User: What chemical problem does this site on a bacterial FAS1-like dehydratase domain-containing protein pose for a nanobody?

Target: MPMNPAREGTWYAPVRFEVREEHVSRFARAVGDDGSFVPPTFVTAPEISAGLAQAVADAELGLDFARVVHSEQEYEWSRPVRVGDVLEVVSQVESIRTKGGHEFLTLRTEIRDADGDLVVVARSSLVVRGNT

Starting nanobody: QVQLVESGGGLVQPGGSLRLSCAASRSTISLSVVGWYRQAPGKERESVASHALVNLTFYADSVKGRFTISRDNAKNTVYLQMNSLKPEDTAVYYCTTFDLQTFEESWGQGTQVTVSS

Modelled complex:
Amino acid sequence: MPMNPAREGTWYAPVRFEVREEHVSRFARAVGDDGSFVPPTFVTAPEISAGLAQAVADAELGLDFARVVHSEQEYEWSRPVRVGDVLEVVSQVESIRTKGGHEFLTLRTEIRDADGDLVVVARSSLVVRGNT
Amino acid sequence: QVQLVESGGGLVQPGGSLRLSCAASRSTISLSVVGWYRQAPGKERESVASHALVNLTFYADSVKGRFTISRDNAKNTVYLQMNSLKPEDTAVYYCTTFDLQTFEESWGQGTQVTVSS
Repeated sequence: MPMNPAREGTWYAPVRFEVREEHVSRFARAVGDDGSFVPPTFVTAPEISAGLAQAVADAELGLDFARVVHSEQEYEWSRPVRVGDVLEVVSQVESIRTKGGHEFLTLRTEIRDADGDLVVVARSSLVVRGNT
Repeated sequence: QVQLVESGGGLVQPGGSLRLSCAASRSTISLSVVGWYRQAPGKERESVASHALVNLTFYADSVKGRFTISRDNAKNTVYLQMNSLKPEDTAVYYCTTFDLQTFEESWGQGTQVTVSS
């Protein structure tokens, strides 16, 4: 089943994410990071646990995660994530495109601090094998 | 509560290959960091490889170029392809998952890999 193009533009509900030192340490260990205090890759935790998880759970979108054959991340940083940040994570189905028998999903995730200031905008681009 | 069961271990000669499998049940692992650890006798447990969905992979220096972690989300399964095996790779290998929402780890029971002539 192809993804539903009517879901393009949808914003998912905000998710609160607290950056705790213990969680940063566990993440760094799990991904083999060599010791930055908050590794830049840690931003994948709120991004995946909110936006991507919400998209996977969105039955109206029709994302078949078993057919994802490629994924890519882009980040536009305003500042680094810090231990103690309380983040508001808000994700959008930015685009759904079809090309060459594959479907392309871009999720845009805006991450703001407790004061409402932007921390980072992430884009997760997924290539989904078409129905064959 | 993900349950993990490893398989594919065994005895192999130096230079040989093995593919370890880790079947997950009770929960999907599609959005988790997945990984492999190993523990040789008398040694501390060490990370061998890990993979997050967004092209984030890690390999220990001792296995780079020889081992490949992969996953099949449709089968809820993690793999470790181990090529060019050396006696130093002898260990119990454990499959792990790391939940990005709770930051909890899950571990399998382990599978023995023995590299010996």

Reply: The binder must cover greasy helix surfaces while accommodating nearby charges and the polar groups of a strand. All structures and outcomes here are computed, with no experimental check. Numbering runs sequentially along each chain, without an antibody scheme. Replacements are in the binder, and each mutant is compared with the reference, the best design so far.

User: Binder A52, in CDR2, has no steady target contact. What does A52I do?

Reply: It is predicted to bind better and becomes the reference. Isoleucine reaches target F27, probably filling hydrophobic space that alanine leaves empty.

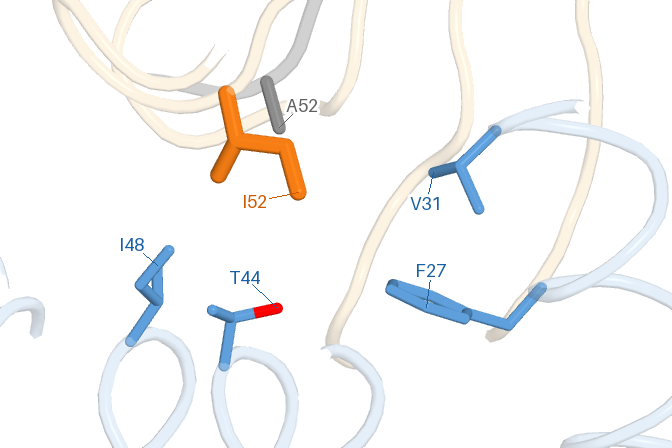
A52I near target F27, V31, T44 and I48, with the old side chain gray, the new one orange and target residues blue. Throughout, dashed lines are the polar contacts of just the one model drawn; some don't hold up in repeat predictions, and the text doesn't count them.

User: CDR1's S30 rests against target F65. And S30A?

Reply: Predicted binding is about the same, so serine stays. Alanine also touches F65, suggesting the hydroxyl adds little.

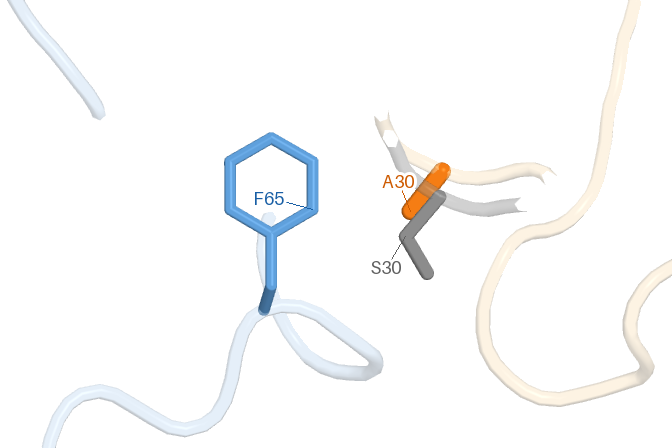
S30A beside target F65.

User: What about L53F/F103I? CDR2's L53 contacts target I48, L52, F65, S71 and Q73, while CDR3's F103 contacts target F17, H23, F42 and A45.

Reply: The pair is predicted to destabilize the complex and is dropped. F53 keeps most of leucine's partners, but I103 loses target F17, F42 and A45. That lost packing may be responsible, though this mutant cannot separate the replacements.

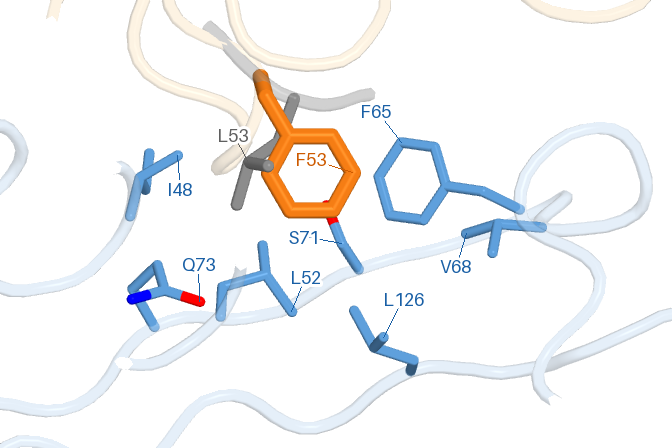
L53F among target I48, L52, F65, S71 and Q73.

User: CDR2's F58 lies against target V31 and T41. How does F58I fare?

Reply: Predicted binding hardly changes, and the reference stands. Isoleucine retains only V31, so the ring appears dispensable.

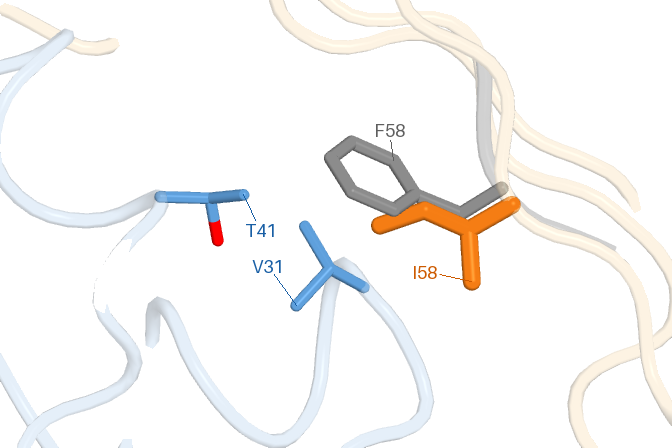
F58I near target V31 and T41.

User: And L53F alone, where leucine meets target I48, L52, F65, S71 and Q73?

Reply: It is predicted to bind about equally well and is not kept. The ring still covers I48, L52 and F65. This points to F103I as the liability in the earlier pair.

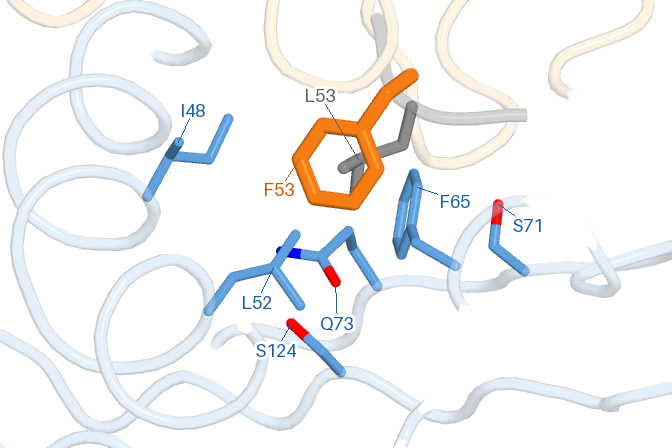
L53F facing target I48, L52 and F65.

User: What of L53A/F103N, replacing that leucine and the ring that contacts target F17, H23, F42 and A45?

Reply: This mutant is predicted to bind far worse and is discarded. A53 only grazes target I48. N103 keeps target H23 and a backbone hydrogen bond to R26, but loses the hydrophobic partners. Both positions shed nonpolar contact, so their shares are uncertain.

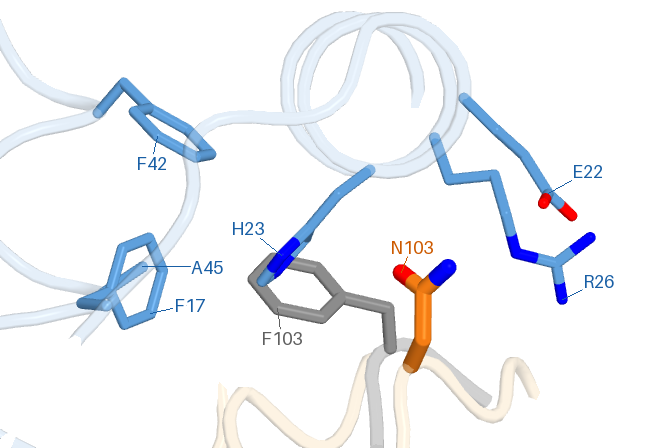
F103N near target F17, H23, R26, F42 and A45.

User: How does L53V treat leucine's patch around target I48, L52 and F65?

Reply: Predicted stability is essentially unchanged, and leucine stays. Valine still reaches those residues, so the position seems tolerant of different sizes.

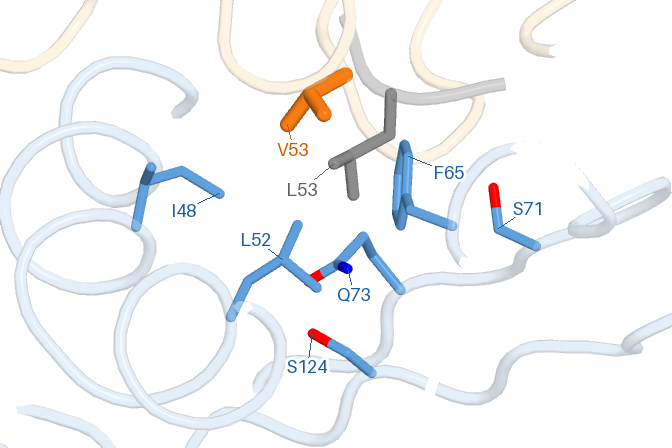
L53V beside target I48, L52 and F65.

User: CDR2's S50 just brushes target A30 and V31, and CDR3's L100 sits against target F27, A45 and I48. What about S50R/L100Y?

Reply: Together they are predicted to diminish binding, and neither is kept. R50 hydrogen-bonds to the target V31 backbone and Y100 adds target T44, but binder I52 loses target F27 and binder F58 loses V31. Either larger side chain might be displacing its neighbors.

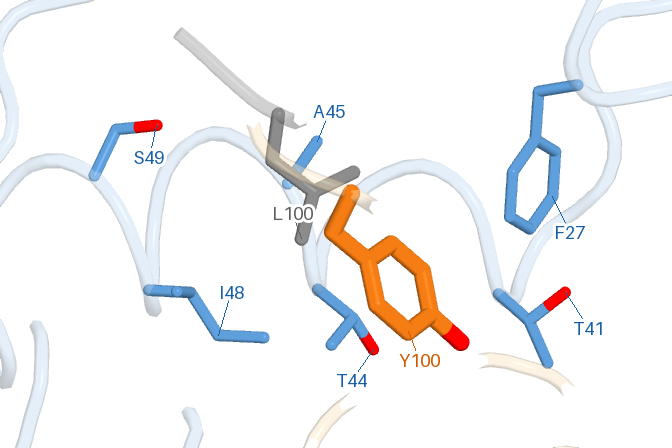
L100Y among target F27, T44, A45 and I48.

User: Binder I52 touches target F27. What happens with I52W?

Reply: The mutant is predicted to bind worse, so isoleucine remains. Tryptophan meets target V31, T41 and T44 instead, and binder V54 loses its backbone hydrogen bond to target S71. The bulky ring probably shifts the loop.

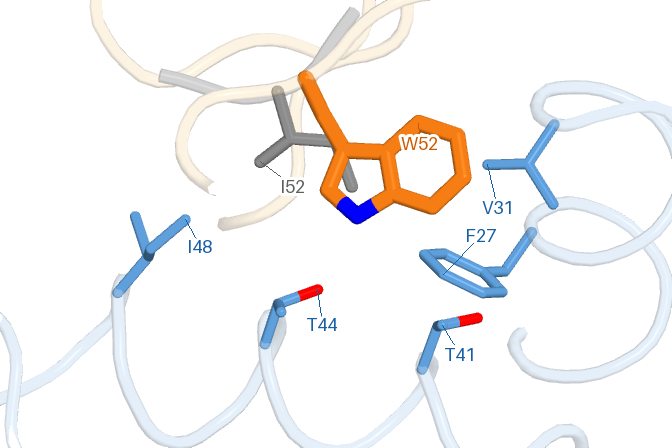
I52W near target F27, V31, T41 and T44.

User: And L100N, where leucine contacts target F27, A45 and I48?

Reply: It is predicted to destabilize the complex and is set aside. Asparagine keeps I48 and makes a backbone hydrogen bond to target S49, but loses F27 and A45. A polar amide likely suits this greasy surface poorly.

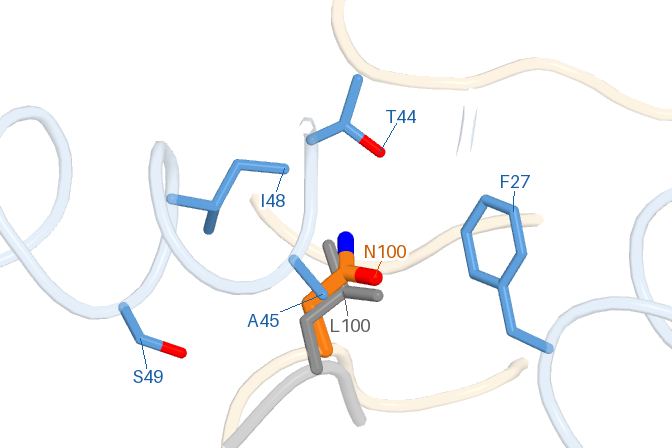
L100N near target F27, A45, I48 and S49.

User: CDR3's F98 lies against target R26, F27 and A30. What does F98K do?

Reply: Predicted binding is much worse, so the reference holds. Lysine retains only R26, and the salt bridge from binder E105 to target R29 disappears. Lost packing and a positive charge near arginines plausibly both hurt.

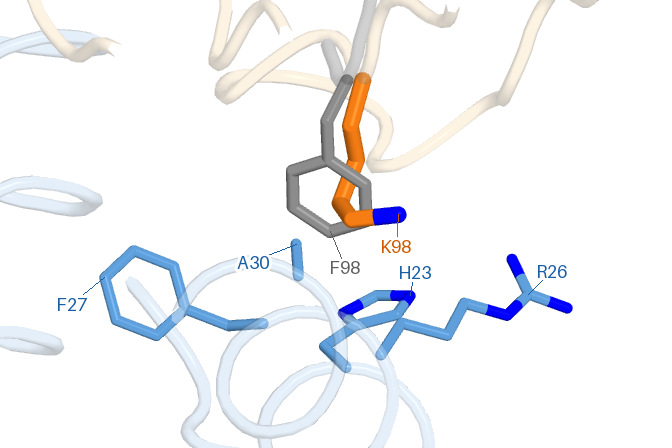
F98K beside target R26, F27 and A30.

User: In CDR2, N55 touches target H70 and hydrogen-bonds to the S71 backbone, while L56 skims target T44. What about N55S/L56I?

Reply: The pair is predicted to boost binding and joins the reference. S55 hydrogen-bonds to target S71, and I56 settles against target Q73. The loop may fit the strand better, though neither replacement can be credited alone.

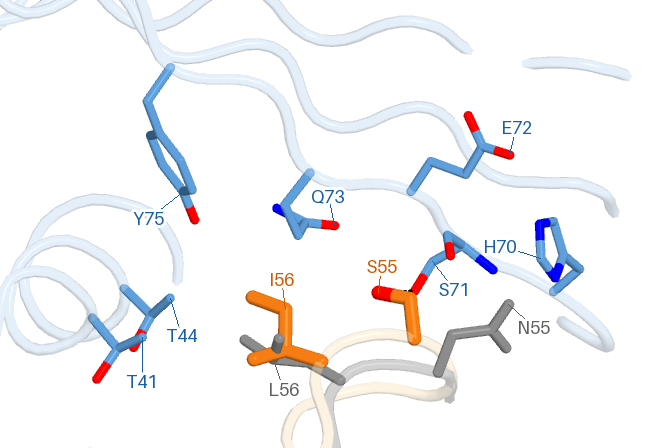
N55S/L56I near target T44, H70, S71 and Q73.

User: Binder F58 now contacts only target V31. And F58K?

Reply: It is predicted to stabilize the complex and is carried forward. Lysine hydrogen-bonds to the target G32 backbone and forms a salt bridge with target D33. Its amine probably exploits polar partners that phenylalanine and isoleucine cannot.

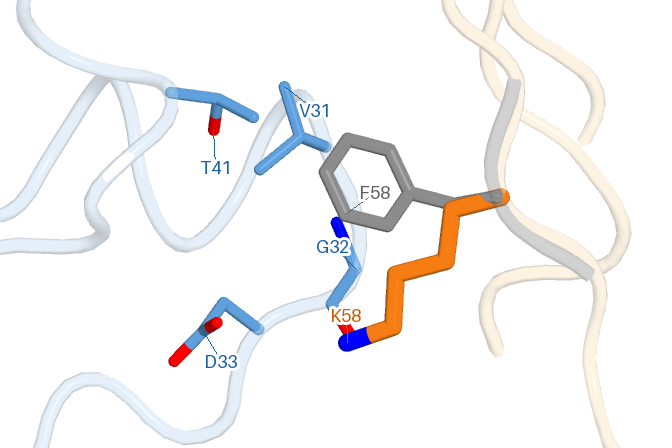
F58K near target V31, G32 and D33.

User: What about V54L/F98L? CDR2's V54 touches target H70 and S71, and F98 still contacts target R26, F27 and A30.

Reply: This mutant is predicted to bind better and becomes the reference. L54 lies along target V68, V69 and H70, while L98 keeps the ring's partners and binder V33 gains target F27 and A30. Closer packing at either site could explain the gain.

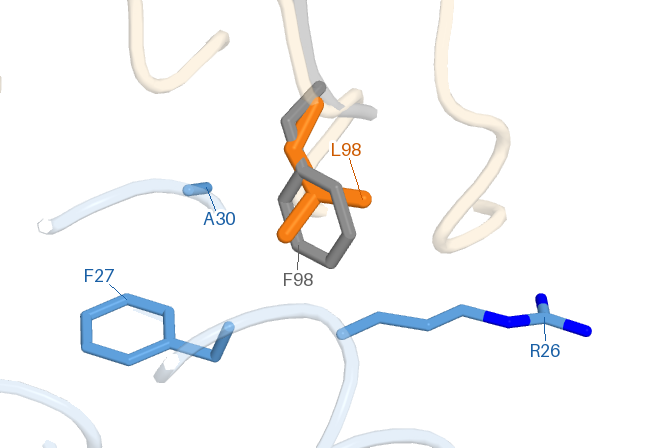
F98L beside target R26, F27 and A30.

User: Binder L53 now contacts target I48, L52 and Q73, while CDR3's Q101 only grazes target S49 and A53. How does L53G/Q101L fare?

Reply: Predicted binding stays about level, and neither is adopted. Glycine gives up most contact, while L101 meets target I48 and S49. One may offset the other, or position 53 may simply matter little.

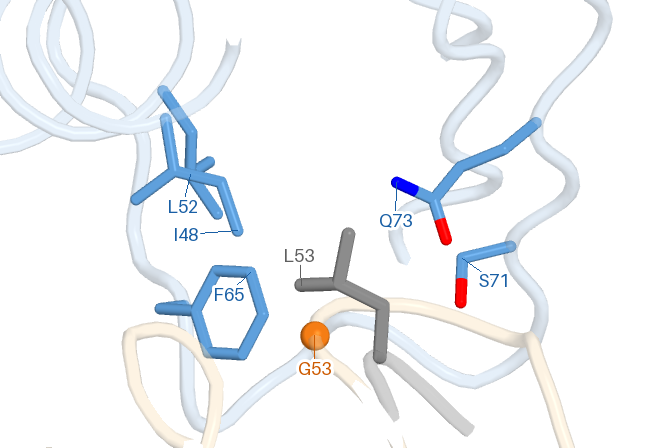
L53G near target I48, L52 and Q73.

User: CDR3's E105 forms a salt bridge with target R29. And E105D?

Reply: Predicted stability is about the same, so glutamate stays. Aspartate keeps the bridge, suggesting that either length serves.

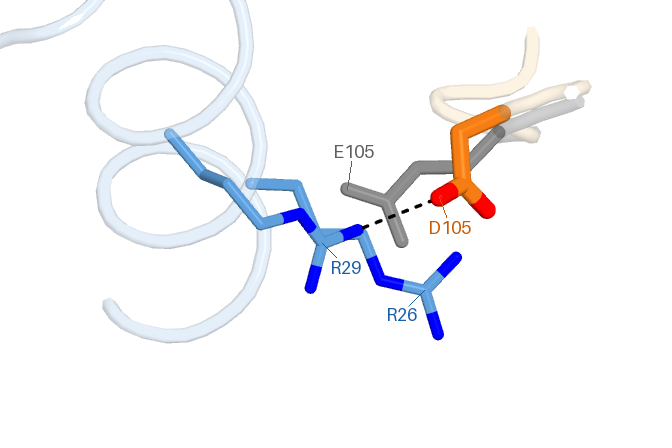
E105D near target R26 and R29.

User: Which design is best overall?

Reply: The one carrying A52I/V54L/N55S/L56I/F58K/F98L. It is predicted to bind far better than the start, with a confidently modelled interface.

Final nanobody: QVQLVESGGGLVQPGGSLRLSCAASRSTISLSVVGWYRQAPGKERESVASHILLSITKYADSVKGRFTISRDNAKNTVYLQMNSLKPEDTAVYYCTTLDLQTFEESWGQGTQVTVSS

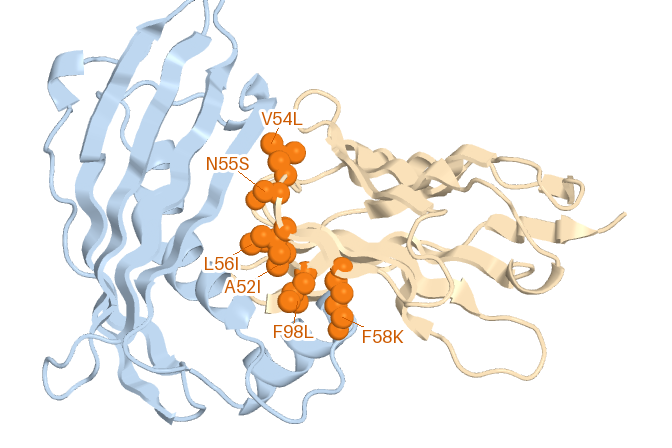
The whole final complex, target pale blue and binder pale orange, with side chains that differ from the start as orange spheres.

User: What does this target want from a binder?

Reply: The predictions favor medium-sized hydrophobic side chains around target F27, supplied by binder I52, L98 and L100, and apparently an aromatic ring at binder 103 against target F17, H23, F42 and A45. Along the target strand they favor binder L54, S55 and I56, although each arrives with another replacement.

Charge fits at the margins. An acid at binder 105 pairs with target R29, and lysine at 58 bonds to the target G32 backbone, though its bridge to D33 is absent from the final model. Binder position 53 accepts valine, leucine or phenylalanine, and 30 accepts serine or alanine.

The predictions disfavor tryptophan at binder 52, asparagine at 100, the S50R/L100Y pair, probably loss of the ring at 103, and especially lysine at 98.